User: The surface this binder covers is a patch of loops, with a little strand and helix, on the Fucolectin-like protein from Cyprininae. The target sequence may represent just one domain.

Target: MNMRVVFKSLLFLLGFFSVQTKGGTEVNIATWGKANQSTQAYNWYPSNALDGKNSTCTHTDVQSDPWWKLDLMKTYSVNRVTITNRHDCCSYRINGSEIRVGNNSSDLFRNPVCAVVSSIPAGATYSYSCGGMKGRYVTVNIPGTSKILTLCEVEVYVIFPGNSEPQSKCLLAQIRAKQSLFPRPKCRKE

Starting minibinder: MSNLPFDFEREYRELLHQLENPADLRALERAIRDAERFFRRYKAAPGATPEDKEKALRLQNALDDAKAKAAKMRREERARRGGGQ

Folding the sequences together gives this model.
């Protein structure tokens, strides 16, 4: 029996439309924020997770409980987070990472866990649903001793109102236009 | 203080620096070979303290990173000479 099909139908019948509606535009807002990390090895800066290049990565030192933090500059409802893992070696290092979303700036480990990363194949990108968790800070951390955190790309997706489906083009201009009384331009799909 | 039969602390510091700060591919490849020799001696010797083991873990991680970097640099060198194959 397909439990996913049954649950979707039941949710629809029970009036969970606000959870299932497709009325918004999903926008990656990670590049609107500022990244930091707990320590740094090499010239693998925390901003390397935000540069749109899967070939550049962040890298902490070997430490207990390493973390990478993205300050989104204000509170958003985070729909999902994607993580691209290191491709050239050491893909196991990320295993057991926690993705957290919250508003605590001084103790990141008090922010709620959105998801746990069991594993990501080398060079692969996995997506983790955060279900609209509200937070200013998105973090990735690895609990335990003698850990290294490497992240080659992190994307943070927030849903904004609108009936356009394409989300990856001229998005900043569209969002600014939402605050005006004029019609928003549609971004070209290319 | 290390009880190993060689100057673990000095070799550790020198190798870590060489692996993390190579001037070029040739220097990086030398550092990799030197680190591999270091680990053969380290694994064969008794007397490692818990502090030595922590540093050896750090050096092993630097060696793993260095090998990946060297492989990338060799691919880039071949692509320049061979037209991107």
């Amino acid at each position: 029996m397909n439990m996913r099909v049954v649950f979707k139908s039941l949710l629809f019948l029970l009036g969970f439309f606000s959870v299932q509606t497709k009325g918004g535009t999903e926008v990656n807002i990670a590049t609107w924020g500022k990244a930091n990390q707990s320590t740094q090895a090499y010239n693998w800066y925390p901003s390397n997770a935000l540069d749109g290049k899967n070939s550049t990565c962040t890298h902490t030192d070997v430490q207990s409980d390493p973390w990478w933090k993205l300050d989104l500059m204000k509170t958003y409802s985070v729909n999902r987070v994607t993580i691209t893992n290191r491709h050239d070696c050491c893909s196991y290092r990320i295993n057991g990472s926690e993705i957290r979303v919250g508003n605590n700036s001084s103790d990141l480990f008090r922010n709620p866990v959105c998801a746990v990363v069991s594993s990501i194949p080398a060079g692969a990108t996995y997506s983790y649903s955060c279900g609209g968790m509200k937070g200013r800070y998105v973090t990735v951390n690895i609990p335990g001793t003698s850990k290294i955190l490497t992240l080659c790309e992190v994307e943070v997706y927030v849903i904004f109102p609108g009936n356009s489906e394409p989300q990856s083009k001229c998005l900043l201009a569209q969002i600014r236009a939402k605050q005006s009384l004029f019609p928003r331009p549609k971004c070209r799909k290319e | 203080m290390s009880n190993l039969p060689f100057d673990f602390e000095r070799e550790y510091r020198e190798l870590l620096h060489q692996l993390e700060n190579p001037a070029d591919l040739r220097a990086l490849e030398r550092a990799i070979r030197d680190a591999e020799r270091f680990f053969r001696r380290y694994k064969a010797a008794p007397g490692a303290t818990p502090e030595d083991k922590e540093k050896a873990l750090r050096l092993q991680n630097a060696l793993d990173d260095a090998k990946a970097k060297a492989a990338k640099m060799r691919r880039e060198e071949r692509a320049r000479r061979g037209g991107g194959q």

How do the two meet?

Expert: Mainly through the binder's third helix. Its Asn61 hydrogen-bonds to target Arg93 and rests against Ile148, while its Ala68 lies against target Asp88 and Cys89. Between them, binder Asp65 hydrogen-bonds to target Tyr42 and His59 and forms salt bridges with Arg86 and Arg93. From the first helix, Glu20 also reaches target Tyr42. Every structure and outcome here is computed, and none comes from a binding measurement.

User: What happens if the binder takes Ala62Glu and Asp65Asn?

Expert: The modelled interface deteriorates sharply from the starting design. Both sites are in the third helix, where Ala62 only grazes target Tyr42 and Asp65 pairs with the arginines. The mutant cannot be placed reliably, so its contacts are unknown. Asparagine has aspartate's size without its charge, which could cost the salt bridges, but Glu62 may share the blame.

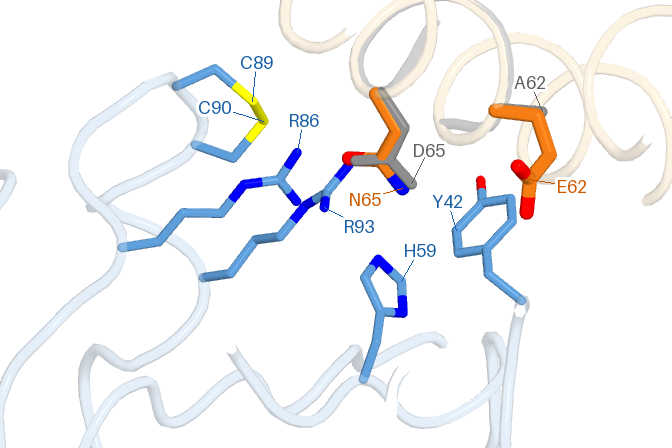
Ala62Glu and Asp65Asn overlaid on the earlier pose near target Tyr42, His59, Arg86 and Arg93, with old side chains gray, new ones orange and target residues blue. Here and below, any dashes link polar atoms that lie close in one sampled model; some don't hold up in repeat predictions, and the text doesn't count them.

User: And Asp65Glu by itself?

Expert: This mutant is predicted to bind far more weakly than the starting design, and has no dependable pose. Glutamate keeps the negative charge but adds a methylene group. The likely lesson is that geometry matters too: a longer side chain may not fit its carboxylate among target Tyr42, His59, Arg86 and Arg93.

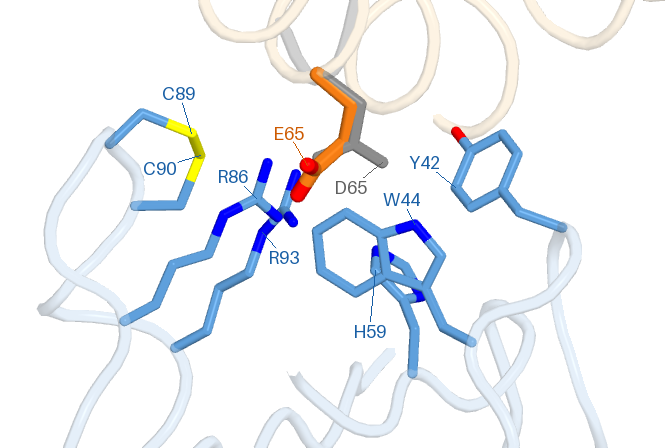
Asp65Glu overlaid on the earlier pose, with target Tyr42, His59, Arg86 and Arg93.

User: How about Glu20Lys with Lys69Phe?

Expert: The modelled interface improves greatly, making this the best design so far, and both changes carry forward. In the third helix, Lys69 has no consistent partner, whereas Phe69 settles against target Tyr42 and Trp44. In the first helix, Lys20 trades glutamate's contact with Tyr42 for light touches on target Ala41, Tyr42 and Asp61. Covering two aromatic rings with another is an attractive explanation, though this pair does not separate the contributions.

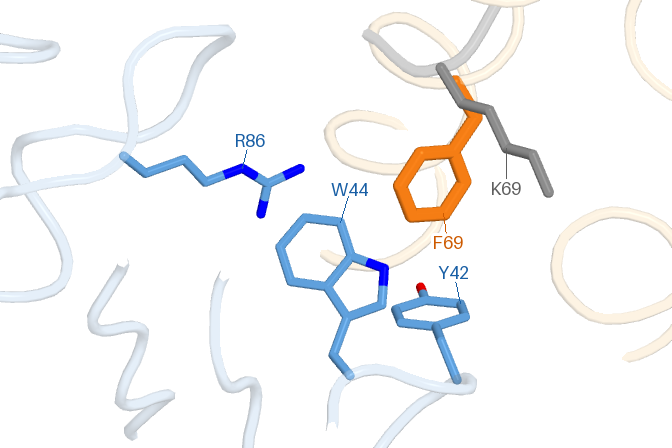
Lys69Phe with target Tyr42, Trp44 and Arg86.

User: What does Arg58Ile with Asp65Asn do?

Expert: The pair is predicted to be very harmful relative to the best design so far, and is dropped. Binder Arg58, in the third helix, lies against target Val62 and hydrogen-bonds to its backbone, a bond that isoleucine's side chain cannot make. Asn65 again removes the charge facing the arginines. With no trustworthy placement of the mutant, the two effects cannot be disentangled.

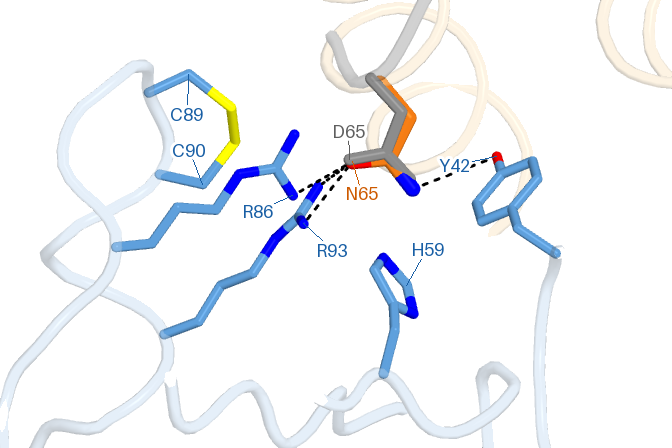
Asp65Asn with target Tyr42, His59, Arg86 and Arg93.

User: And Arg58Ala with Asp64Glu?

Expert: Tighter binding is predicted, so both changes join the best design so far. Asp64, in the third helix, only skims target Cys89, Cys90, Tyr92 and Arg93. Glu64 lies against Tyr92, hydrogen-bonds to it and forms a salt bridge with Arg93, so extra reach seems useful here. Ala58 gives up the backbone bond and just brushes target Val62. Meanwhile binder Lys20 gains a salt bridge with target Asp61 and closer contact with Tyr42. Neither change can claim the gain alone, but Arg58 is evidently dispensable in this combination.

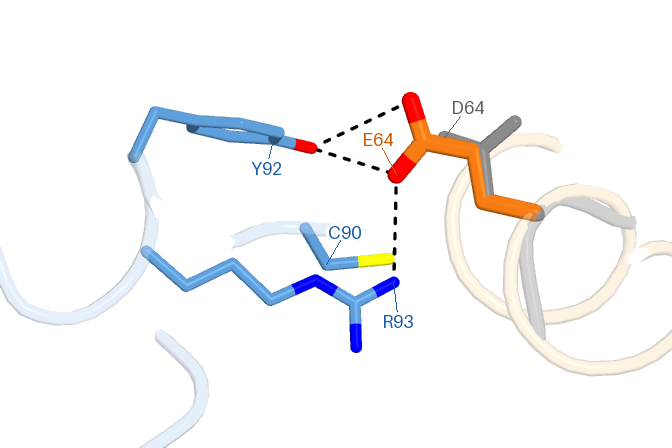
Asp64Glu with target Cys90, Tyr92 and Arg93.

User: What if Lys20Glu restores the original residue?

Expert: The mutant is predicted to bind more weakly, so lysine stays. Glu20 still rests on target Tyr42, but the salt bridge with target Asp61 disappears. A positive charge probably suits the neighbourhood of that aspartate better than a negative one.

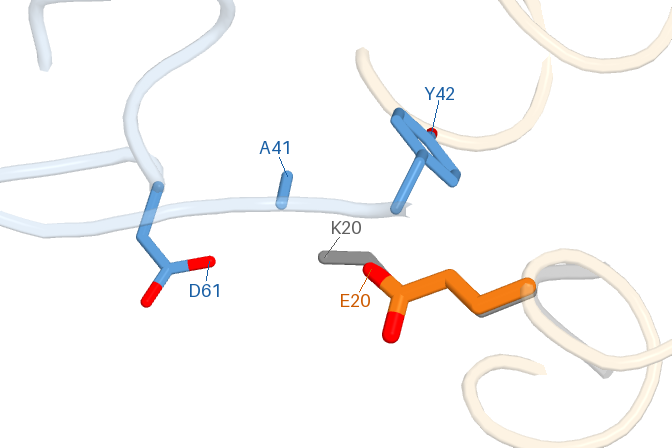
Lys20Glu with target Ala41, Tyr42 and Asp61.

User: How do Ala68Gly and Phe69Val fare?

Expert: The modelled interface deteriorates, and neither is kept. Gly68 hardly reaches target Asp88 and Cys89, which alanine's methyl group meets snugly. Val69 loses the ring's close fit with target Tyr42 and Trp44, only grazing Trp44, Arg86 and Asp88. Binder Asn61 also loses a hydrogen bond to Arg93. New contacts from binder Lys72 to target Ser55 and His87, and from Asp65 to His59, apparently do not compensate. Glycine may also loosen the helix.

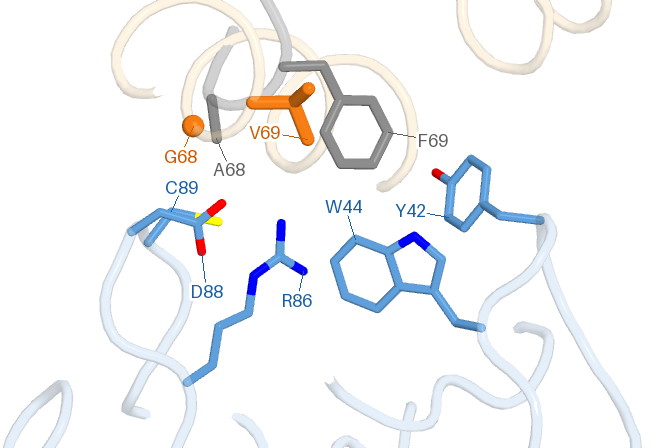
Ala68Gly and Phe69Val with target Tyr42, Trp44, Asp88 and Cys89.

User: What about Asn61Tyr in the binder?

Expert: It is predicted to be helpful, and the mutant becomes the best design so far. Tyrosine gives up asparagine's side-chain hydrogen bond to target Arg93 but retains the backbone one. Its ring spreads across target Val62, Tyr92, Arg93 and Ile148, and it hydrogen-bonds to the backbone of Ser146. A broad ring with a polar tip seems well matched to this partly hydrophobic patch. The gain comes even though binder Lys20 loses its salt bridge and its close contact with Tyr42.

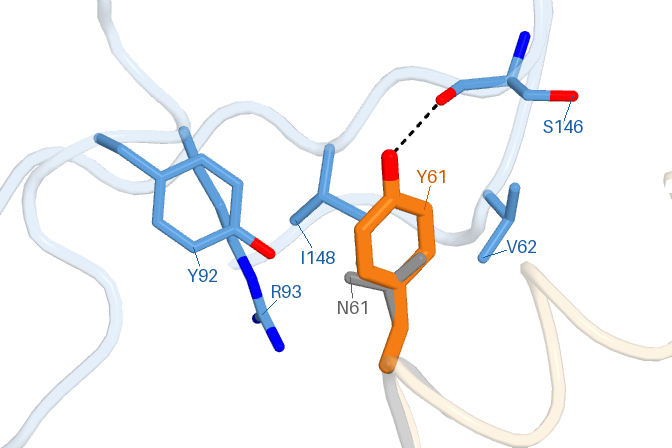
Asn61Tyr with target Val62, Tyr92, Arg93, Ser146 and Ile148.

User: And Asp65Gly together with Phe69Met?

Expert: Much weaker binding is predicted than for the best design so far, and no reliable arrangement emerges. Glycine removes the side chain that bonds to target Tyr42, His59 and both arginines. Methionine is hydrophobic but lacks the flat face Phe69 offers Tyr42 and Trp44. Either could contribute, and both are set aside.

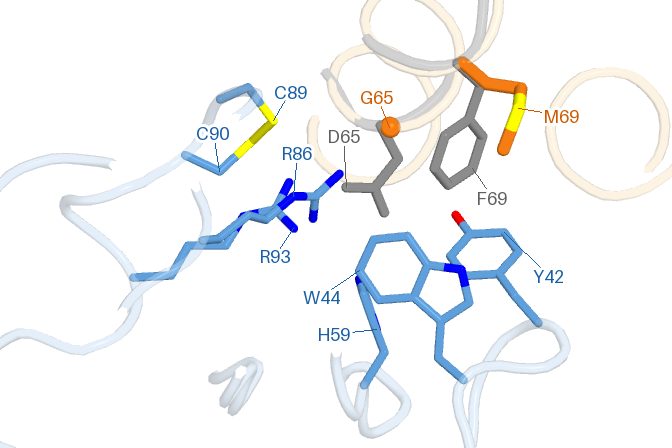
Asp65Gly and Phe69Met overlaid on the earlier pose, with target Tyr42, Trp44, His59, Arg86 and Arg93.

User: What comes of Lys20Phe and Glu54Asp?

Expert: Together they are predicted to be harmful and are not retained. Phe20 sits against target Tyr42, where lysine now only brushes Ala41 and Tyr42. Position 54, in the third helix, makes glancing contact with target Ser146 as either acid. These contacts do not explain the decline.

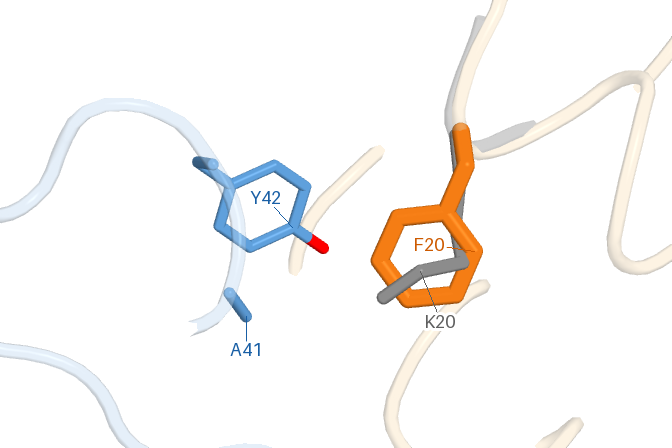
Lys20Phe with target Ala41 and Tyr42.

User: How does Leu57Met with Ala68Arg compare?

Expert: The modelled interface deteriorates severely, leaving the best design so far unchanged. Leu57, in the third helix, scarcely meets target Ser146, while Ala68 sits close against Asp88 and Cys89. Arginine might seem a natural partner for Asp88, but it may be too bulky for that space. This is tentative, since the mutant's position is uncertain and Met57 comes with it.

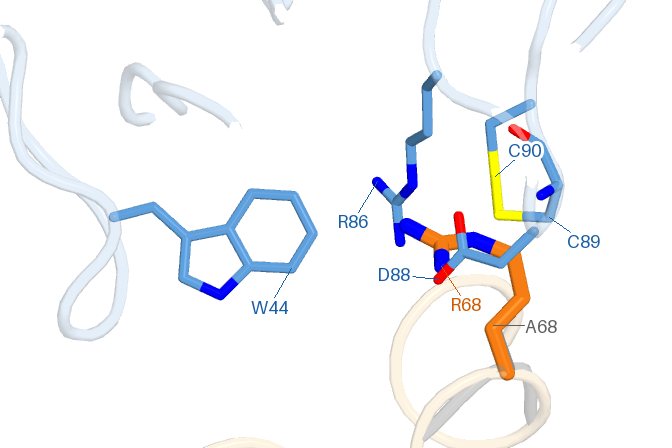
Ala68Arg overlaid on the earlier pose, with target Arg86, Asp88 and Cys89.

User: What about Tyr61His and Asp65Glu?

Expert: This mutant is predicted to bind far more weakly and is discarded. It has no credible pose from which to read contacts. Histidine's smaller ring might cover less of the patch between target Val62 and Ile148. However, Glu65 is already very damaging alone in the starting design, so this says little about histidine.

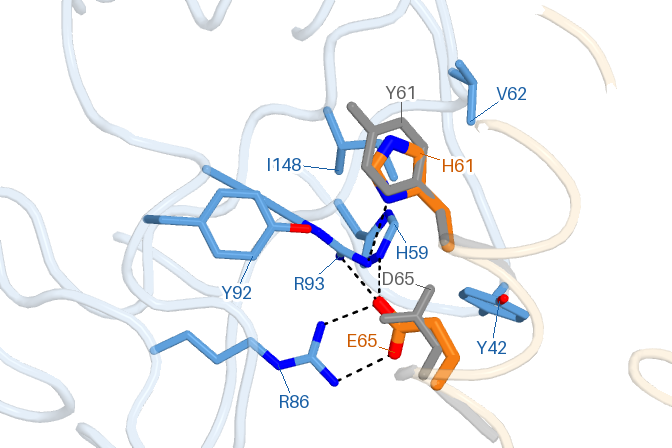
Tyr61His and Asp65Glu with target Tyr42, His59, Val62, Arg86, Arg93 and Ile148.

User: And Tyr61Lys alone?

Expert: The change is predicted to be very harmful, so tyrosine remains. The mutant cannot be positioned with any certainty. Lysine removes the ring lying across target Val62, Tyr92 and Ile148 and would bring positive charge near Arg93, both plausible costs.

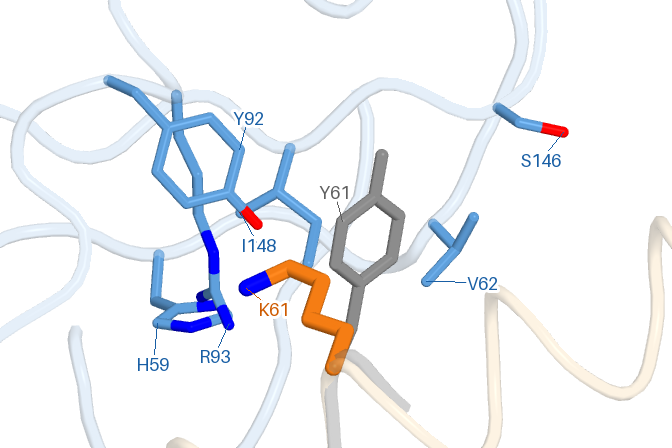
Tyr61Lys overlaid on the earlier pose, with target Val62, Tyr92, Arg93, Ser146 and Ile148.

User: What does Tyr61Arg do?

Expert: Predicted binding is weaker than for the best design so far, though the drop is smaller than with lysine. Arg61 keeps contact with target Val62 and Ile148 and the backbone bond with Arg93, and it hydrogen-bonds to Tyr92. Binder Lys20 also regains its salt bridge. But the Ser146 bond is gone, and the new positive charge sits close to Arg93, where repulsion is likely. Arginine's flat end may imitate a ring better than lysine can, but the change is not kept.

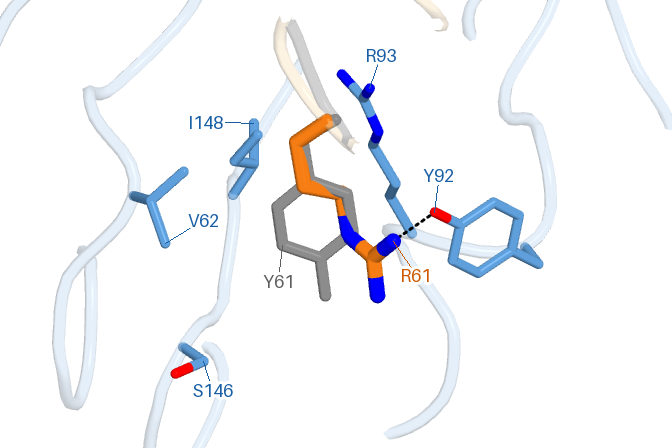
Tyr61Arg with target Val62, Tyr92, Arg93, Ser146 and Ile148.

User: How about Ala58Val?

Expert: It is predicted to be harmless, with about the same result as the best design so far, which keeps alanine. Valine makes fuller contact with target Val62, and binder Glu54 gains a hydrogen bond to target Ser146. Additional contacts here bring no clear benefit.

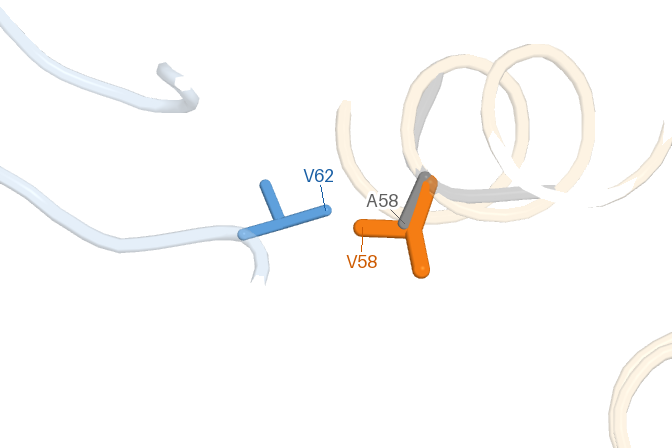
Ala58Val with target Val62.

User: And Tyr61Ser?

Expert: The modelled interface deteriorates, so tyrosine stays. Ser61 retains only the backbone bond with target Arg93. Binder Lys20, Ala58 and Glu64 draw closer to target Tyr42, Val62 and Cys90, respectively, without making up the difference. Since serine also has a hydroxyl, tyrosine's advantage probably lies in its ring and reach.

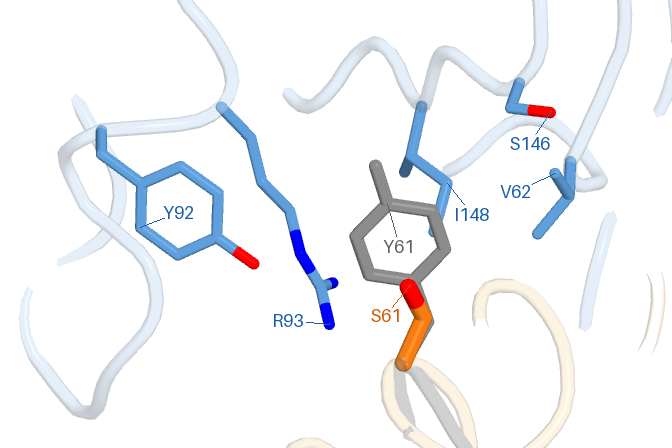
Tyr61Ser with target Val62, Tyr92, Arg93, Ser146 and Ile148.

User: What happens with Ala62Leu and Asp65Val?

Expert: Binding is predicted to be far weaker, and the pair is rejected. The mutant finds no convincing placement. Valine cannot supply Asp65's hydrogen bonds or salt bridges and would put a nonpolar group among polar partners. Leucine adds bulk where alanine just brushes target Tyr42, but its own effect is unknown.

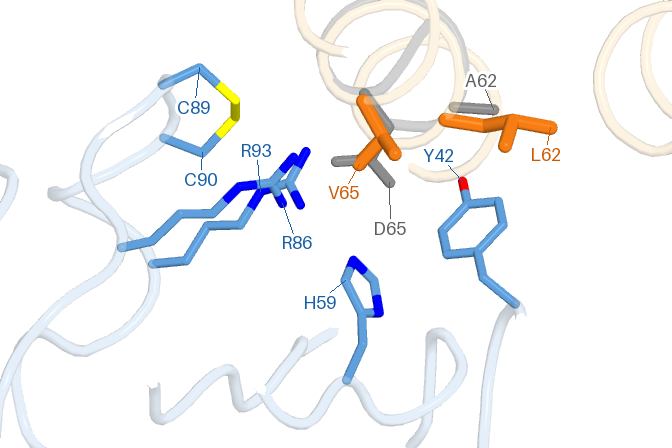
Ala62Leu and Asp65Val overlaid on the earlier pose, with target Tyr42, His59, Arg86 and Arg93.

User: And Asp65Gln with Ala68Tyr?

Expert: The modelled interface deteriorates drastically, with no dependable pose, and neither change is adopted. Glutamine is both longer than aspartate and uncharged, probably a poor match for target Arg86 and Arg93. Tyrosine may also crowd target Asp88 and Cys89, where a methyl group fits.

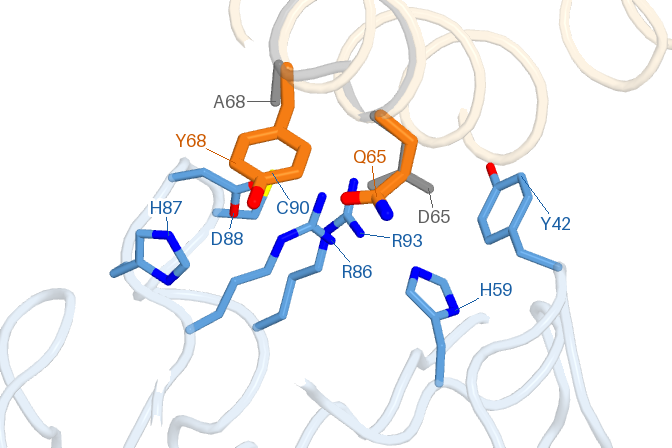
Asp65Gln and Ala68Tyr overlaid on the earlier pose, with target Tyr42, His59, Arg86, Asp88 and Arg93.

User: Which design comes out best overall?

Expert: The one carrying Glu20Lys, Arg58Ala, Asn61Tyr, Asp64Glu and Lys69Phe. It is predicted to bind far more tightly than the starting design, and its interface is modelled with confidence.

Final design: MSNLPFDFEREYRELLHQLKNPADLRALERAIRDAERFFRRYKAAPGATPEDKEKALALQYALEDAKAFAAKMRREERARRGGGQ

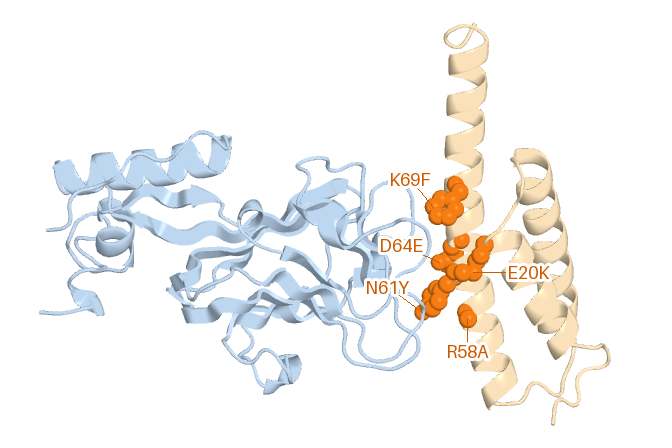
The whole final complex, with the target pale blue, the binder pale orange and side chains that differ from the start as orange spheres.

User: So what does this target want from a binder?

Expert: The predictions favor a helix that presents binder positions 61, 64, 65, 68 and 69. At its centre they favor aspartate at 65, a short acid meeting target Tyr42, His59, Arg86 and Arg93. Every mutant replacing it fares far worse, although only glutamate is examined alone.

On one side, they favor tyrosine at 61, covering target Val62, Tyr92 and Ile148 and reaching Ser146, with glutamate at 64 engaging Tyr92 and Arg93. On the other, they favor a small alanine at 68 against target Asp88 and Cys89, and an aromatic phenylalanine at 69 against Tyr42 and Trp44. The evidence for 64, 68 and 69 comes from paired changes and is less direct. At the edge, lysine is preferred to glutamate at 20, while 58 accepts alanine or valine.

The predictions argue against lengthening or neutralising Asp65, against a positive or very small side chain at 61 and, more tentatively, against bulk at 68 or shrinking the side chains at 68 and 69 together.